The target was an archaeal cytidylate kinase: MIITVTGLPGSGNSSMAKMLAKELGYKHYSAGDMRRQLAKENGITLAELNKIGETESWTDVDVDNKLIAMGKNEDDFVLDAKIAEYLVPHAFKIFLTASLHERARRIFSVKRDEEKYHSIEEVETSLLARVECDKRRYKKYYDINAYDENNFDFILDTTNIPIEKVFEIILKKVKEVKENI

The starting design was a 94-residue minibinder: PAPRRFVVDPDRTERVRGRTAPVAKEEGSDEPAYNSNLSAAARRFPSGRLTLTLSPDDDVLVITDLETGRSRRYNAVVRRSKKGRLRIFRVLPI

Co-folded model of the target and the binder:
């Protein structure tokens, strides 16, 4: 089966996708992995690709097309990517969320040594702006509703749940779905 | 081969992976209705009365609102369930 893991920034999406893939014996793919692959195919660095992406849409479109093609031609993988629910709509689609404060707290504790943020509240503001920017961009260019829980098969609020328990809940649900397909 | 045309009935649904999915029926066919994962697409077309036109290679889906006549083209994915039922998925617009 194909599984997608999407969620609000700071909800533990990438860590959970990696853990799930390892437990199932599946491959793990991310949008970042696809961008690195695209850069390699074009004979440029990831930094050069990202600079091109500031003014040209083809770098994002090409990544999305690679993910669509993977969904058509491959199986038995976990994908963590923004809008994965629209790129691989036939997958089992998981959405992870948490309160704004908890998401900001998690990011702030990781980024504290990098001196990027001065407070949890500054992170909260950054996350709200990022989510709203994403919603506008994806609606404008793709006519899709990013972060809409109605597009997912399983939704889990992780605010007060330790990562090990989050993993157990998701794994149990995935096994139940796998038995019934 | 000719494009395949399906009619989506907003009042006919089926459970898929614990979620309700719209059901579509192919025009000119006595075959059972098809499952589609188009609940998000249905919300964008105000009538909820839709037709689907699937390209012969299963790569392109045109969704038409029967009330307004407005259409949009999408990338498509088509799969068969273990029971052999056709499932039509909308991907990104073209």
């Amino acid at each position: 089966m194909i599984i997608t893991v999407t969620g609000l920034p700071g909800s533990g999406n990438s860590s959970m996708a990696k853990m799930l893939a390892k437990e199932l014996g599946y491959k793990h793919y991310s949008a970042g992995d696809m961008r690195r692959q695209l850069a390699k195919e074009n004979g440029i660095t990831l930094a050069e690709l990202n600079k091109i992406g500031e003014t040209e849409s083809w770098t994002d479109v090409d990544v999305d097309n690679k993910l669509i093609a993977m969904g058509k031609n491959e199986d038995d993988f976990v994908l963590d990517a923004k809008i994965a629910e629209y790129l691989v709509p036939h997958a089992f689609k998981i959405f992870l969320t948490a309160s704004l404060h908890e998401r900001a707290r998690r990011i702030f504790s990781v980024k504290r040594d990098e001196e990027k943020y001065h407070s949890i509240e500054e992170v909260e503001t950054s996350l709200l702006a990022r989510v709203e920017c994403d919603k506008r961009r994806y609606k404008k260019y793709y006519d899709i509703n990013a972060y809409d829980e109605n597009n997912f098969d399983f939704i889990l609020d992780t605010t007060n749940i330790p990562i090990e328990k989050v993993f157990e809940i998701i794994l149990k649900k995935v096994k139940e779905v796998k038995e019934n397909i | 081969p000719a494009p395949r045309r399906f009619v989506v009935d907003p009042d006919r649904t089926e459970r898929v992976r614990g979620r309700t999915a719209p059901v579509a029926k192919e025009e000119g066919s006595d075959e059972p209705a098809y499952n589609s994962n188009l609940s998000a697409a249905a919300r964008r077309f105000p009538s909820g009365r839709l037709t689907l036109t699937l390209s012969p290679d299963d790569d392109v889906l045109v969704i038409t609102d029967l009330e307004t006549g407005r259409s949009r083209r999408y990338n498509a994915v088509v799969r068969r369930s273990k029971k052999g039922r056709l499932r039509i998925f909308r991907v990104l617009p073209i």

The site combined hydrophobic target residues, including Ile68, Leu87, Pro89 and Tyr142, with polar ones such as Lys72, His90 and Asp143. The binder met it with several strands, a helix and loops, including its C-terminal tail. All structures and binding effects described here were computed, and none was measured. Each step made one swap in the incumbent, the best design so far.

## Step 1: R19N

The binder's Arg19, in strand 3, hydrogen-bonded to the backbone of the target's Asn150 and Phe152 and rested against Phe152. The predicted consequence of R19N was greatly weakened binding. The variant could not be placed reliably on the target, perhaps because asparagine was too short to reach those backbone groups.

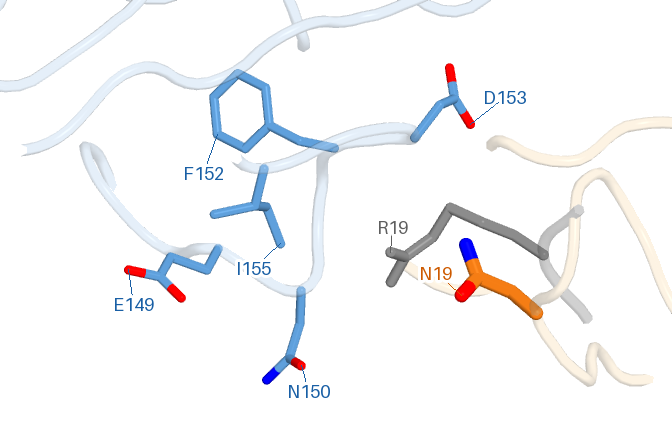
R19N laid onto the earlier design's pose, with the old side chain gray, the new one orange, and target residues Glu149, Asn150, Phe152, Asp153 and Ile155 blue. Throughout, dashed lines are the polar contacts of just the one model drawn; the text goes by what most predictions agree on, which may be fewer bonds.

## Step 2: Y74Q

Tyr74, in the binder's strand 7, only grazed the target's Asp143. Under Y74Q, modelled binding was severely impaired, and no dependable complex emerged. So faint a contact did not explain the loss; the ring may have supported the binder's own fold.

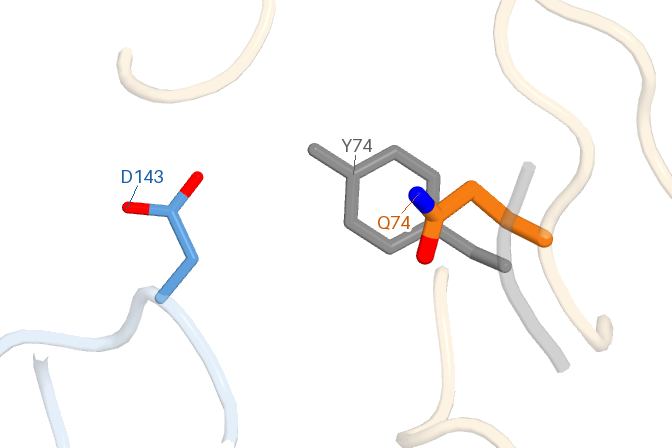
Y74Q beside the target's Asp143.

## Step 3: D59W

The binder's loop residue Asp59 formed a salt bridge with the target's Lys72. According to the prediction, D59W made the binder far worse at holding the target, with no settled binding position. Tryptophan probably failed by replacing a complementary charge with neutral bulk.

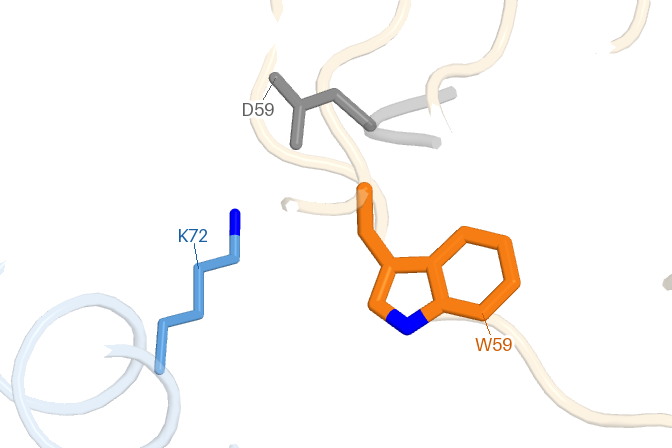
D59W with the target's Lys72.

## Step 4: P93Y

Pro93, in the binder's tail, lay against the target's Tyr142. The P93Y variant was predicted to perform better than the incumbent and replaced it.

Tyr93 itself found no lasting contact. However, the binder's Leu92 left the target's Ile68 for Tyr86, adding a backbone-to-backbone hydrogen bond, and the binder's Ile94 reached the target's Val61. Removing proline's backbone constraint may have let the tail settle more favorably.

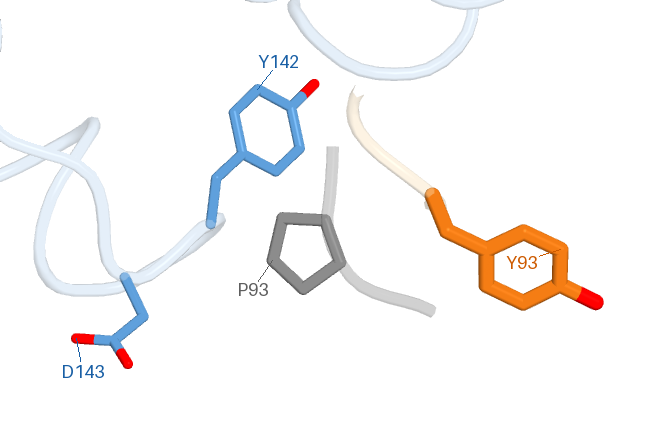
P93Y with the target's Tyr142 and Asp143.

## Step 5: V77S

The binder's Val77, in strand 7, nestled against the target's Lys72 and His90. After V77S, computed binding moved sharply downward, and the binder's placement became uncertain. Small, polar serine probably offered too little nonpolar surface to the lysine's carbon chain and the histidine ring.

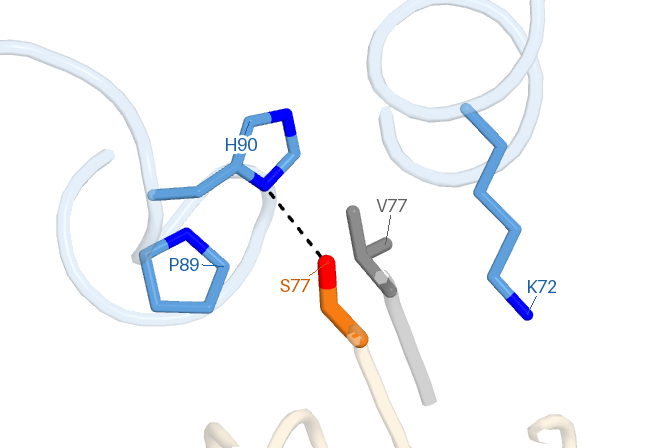
V77S with the target's Lys72, Pro89 and His90.

## Step 6: I94M

The binder's terminal Ile94 touched the target's Val61, Asp64, Asn65, Ile68 and Tyr142. Following I94M, the target was expected to be bound less well than by the incumbent.

Met94 kept no steady contact, and the backbone hydrogen bond between binder Leu92 and target Tyr86 disappeared. Methionine is hydrophobic too, but its flexible chain may have anchored the tail less firmly than branched isoleucine.

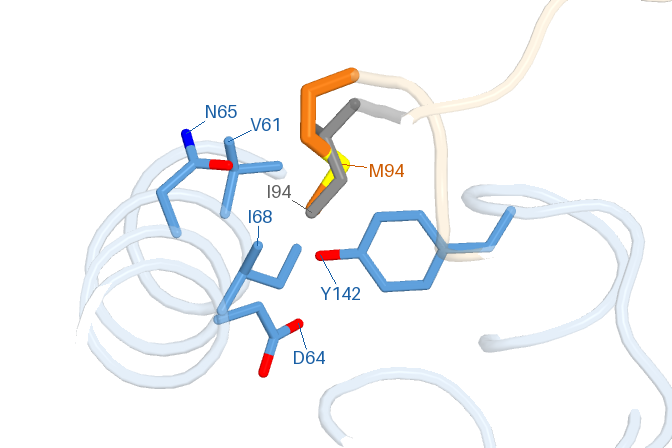
I94M with the target's Val61, Asp64, Asn65, Ile68 and Tyr142.

## Step 7: R90I

Arg90, in the binder's strand 8, merely brushed the target's Pro89. The predicted result of R90I was strengthened binding, and the swap was carried forward with P93Y.

Ile90 was just as peripheral, but the tail's contacts changed. The binder's Tyr93 now hydrogen-bonded to the target's Asp64 and pressed against Asp64 and Ile68. Meanwhile, binder Leu92 lost its hydrogen bond to target Tyr86 and its contact with Tyr142, and binder Ile94 left target Val61. Isoleucine favors strands and may have steadied the segment that directed the tyrosine toward the target.

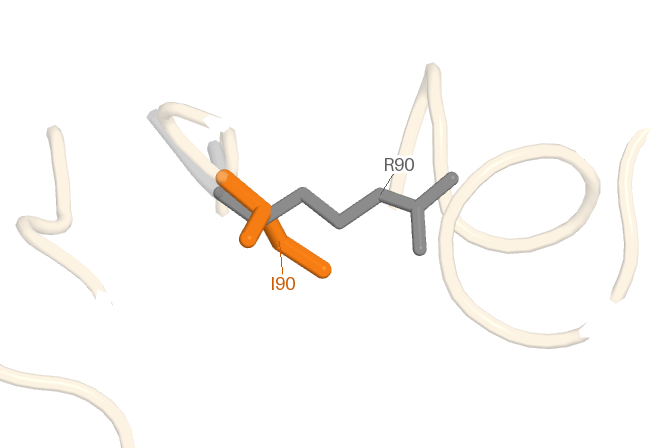
R90I, with no target residue close enough to draw.

## Step 8: Y93R

The binder's Tyr93 now sat among the target's Ile68, Ile83, Leu87, Tyr142 and Ile144 while hydrogen-bonding to Asp64. Under Y93R, predicted binding was heavily impaired.

Arg93 retained only the contact with Ile68, and the binder's Arg44 traded its hold on the target's Asp143 for a hydrogen bond to the Tyr142 backbone. Despite the nearby aspartate, this mostly hydrophobic pocket apparently suited an aromatic ring better than a charge.

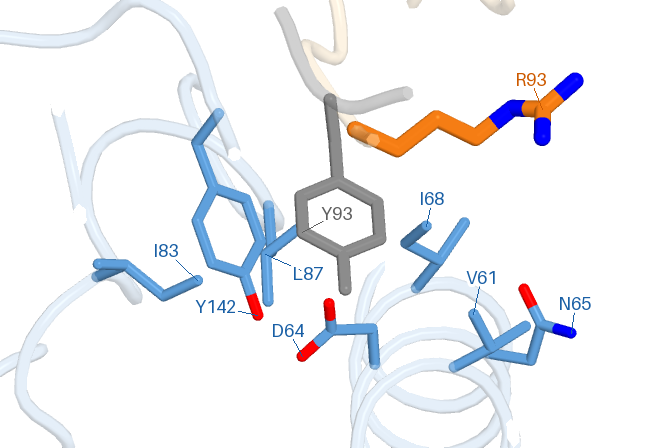
Y93R with target residues including Asp64, Ile68, Ile83, Leu87 and Tyr142.

## Step 9: R43D

Arg43, in the binder's helix, by now made only glancing contact with the target's Asn145, Asp148 and Asn151. According to the prediction, R43D made the binder better at holding the target, and the variant became the incumbent.

Asp43 formed a salt bridge with the target's Lys139 and a hydrogen bond to Asn145. These gains seemingly outweighed both the nearby like charge of target Asp143 and the loss of a hydrogen bond from binder Arg17 to the backbone of target Ala91.

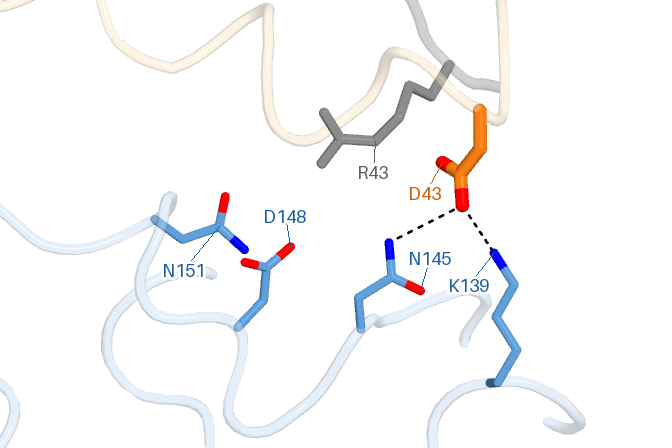
R43D with the target's Lys139, Asn145, Asp148 and Asn151.

## Step 10: V77T

The binder's Val77 still leaned on the target's Lys72 and His90. In the model, the V77T variant performed worse than the incumbent. Thr77 kept His90 but lost Lys72. Threonine has valine's shape with a hydroxyl in place of one methyl, which suggests that the nonpolar surface mattered as well as the branching.

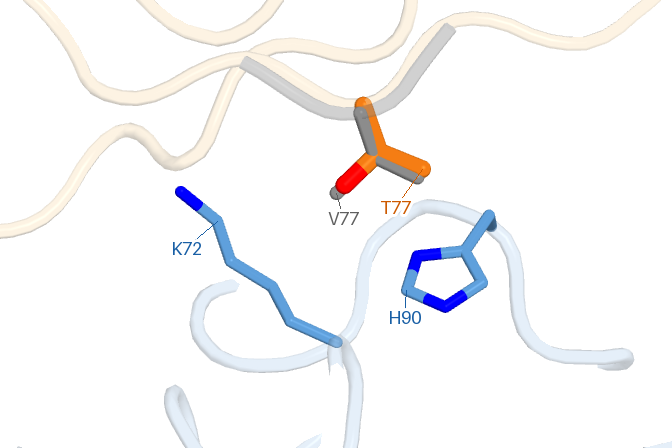
V77T with the target's Lys72 and His90.

## Step 11: L92K

Leu92, in the binder's tail, rested on the target's Tyr86. After L92K, modelled binding fell steeply, and no convincing arrangement of the two proteins remained. Lysine probably brought a charge to a surface where shedding its surrounding water was costly.

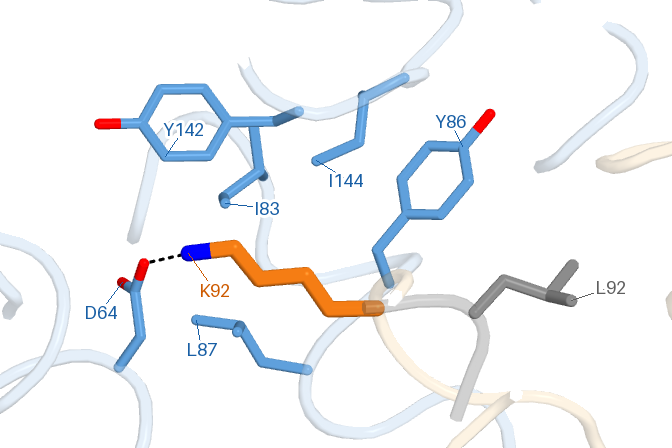
L92K with target residues including Ile83, Tyr86, Leu87 and Tyr142.

## Step 12: P22Q

Pro22, in the binder's strand 3, had no persistent contact with the target. Following P22Q, the target was expected to be bound better than by the incumbent, so the swap was kept.

Gln22 made no steady contact either. Nearby, the binder's Arg17 gained contact with the target's Ile181, and the binder's Arg19 moved its hydrogen bond from the backbone of target Asn150 to that of Ala91, despite approaching the positive Lys93. Proline disrupts a strand's hydrogen bonding, so removing it may have let this segment sit better.

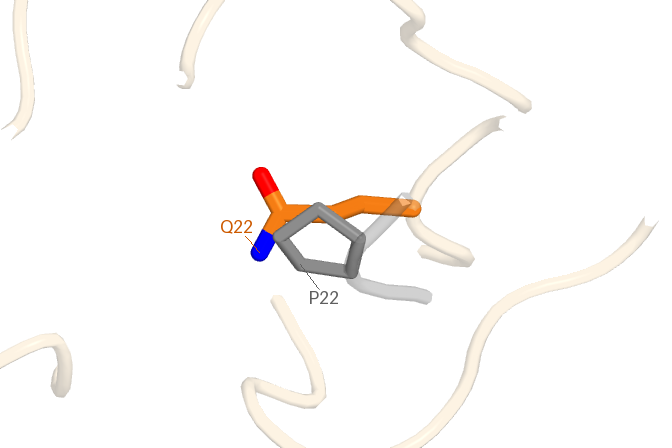
P22Q, with no target residue near enough to show.

## Step 13: V77E

In the new incumbent, Val77 remained against the target's Lys72 and His90. The computed consequence of V77E was much weaker binding, with no trustworthy placement. Glutamate can pair with lysine, but this position seemed to need compact, nonpolar packing, as the serine and threonine swaps had also suggested.

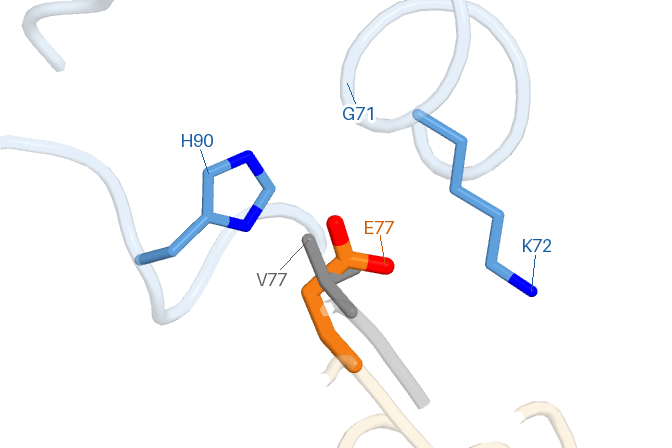
V77E with the target's Gly71, Lys72 and His90.

## Step 14: D43R

The binder's Asp43 paired with the target's Lys139 and hydrogen-bonded to Asn145. Under D43R, which restored the original residue, predicted binding was impaired.

Arg43 only skimmed Asn145. Binder Asn37 lost its contact with target Pro89, and binder Ala40 its hydrogen bond to target Tyr86, although binder Asn75 gained one to target Lys72. The reversal supported the inference that a negative charge belonged opposite Lys139.

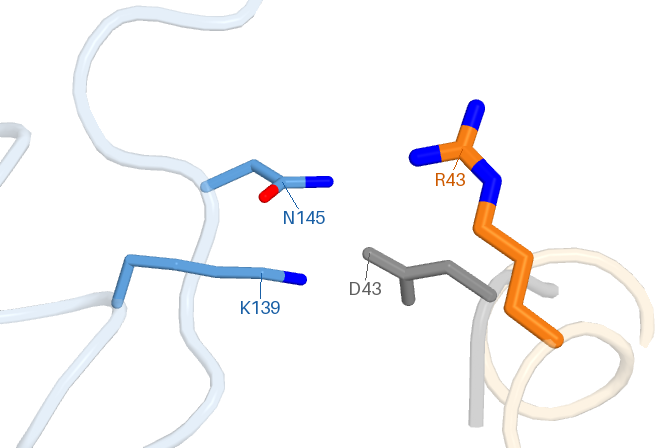
D43R with the target's Lys139 and Asn145.

## Step 15: F89T

The binder's Phe89, in strand 8, lay against the target's Pro89 and His90. According to the prediction, F89T made the binder far worse at holding the target.

Thr89 touched the same residues, but probably covered them less fully than the ring had. Elsewhere, the binder's Arg17 and Asn37 lost the target's Ile181 and Pro89, respectively, and binder Arg19 returned from target Ala91 to Asn150, suggesting a wider shift.

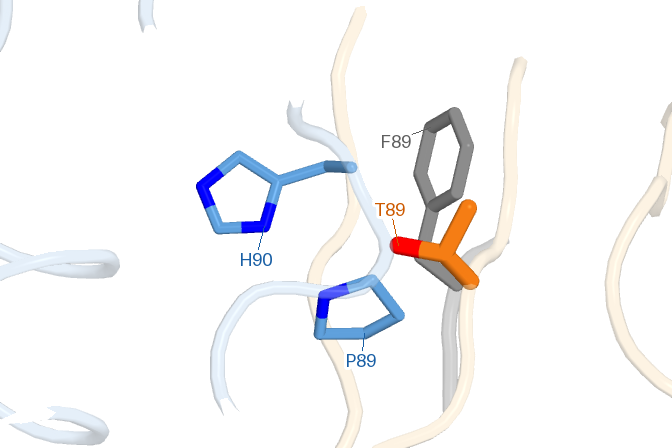
F89T with the target's Pro89 and His90.

## The resulting design

The best design carried P22Q, R43D, R90I and P93Y. It was predicted to bind far better than the start, with a confidently modelled interface.

Its sequence was: PAPRRFVVDPDRTERVRGRTAQVAKEEGSDEPAYNSNLSAAADRFPSGRLTLTLSPDDDVLVITDLETGRSRRYNAVVRRSKKGRLRIFIVLYI

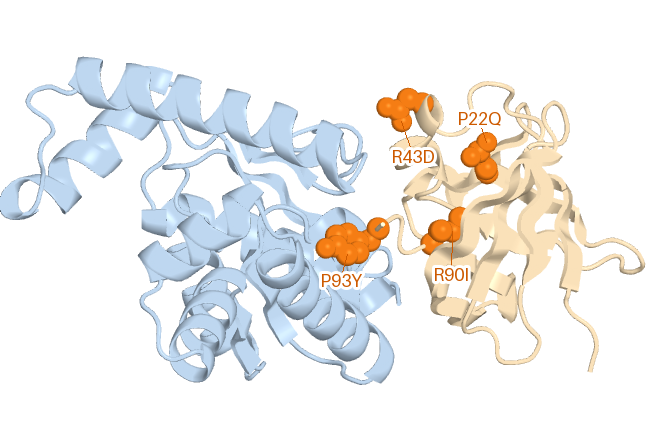
The whole final complex, with the target pale blue, the binder pale orange, and side chains that differ from the start as orange spheres.

## What this target wants

The predictions favored a hydrophobic center: compact, nonpolar Val77 against the target's Lys72 and His90, and aromatic Phe89 against its Pro89 and His90. In the binder's tail, they favored Leu92 on target Tyr86, a branched Ile94, and Tyr93 filling the hydrophobic pocket while hydrogen-bonding to target Asp64.

Around that center, they favored aspartates at binder positions 43 and 59, facing the target's Lys139 and Lys72, and a long Arg19 that reached the target's backbone and, in the final design, paired with Asp153. Binder residues with little direct contact also counted: Gln22, Ile90 and Tyr74 were preferred, possibly for shaping the binder itself.

The predictions argued against polar replacements at 77 and 89, positive charges at 43, 92 and 93, flexible methionine at 94, a short side chain at 19, and neutral bulk at 59.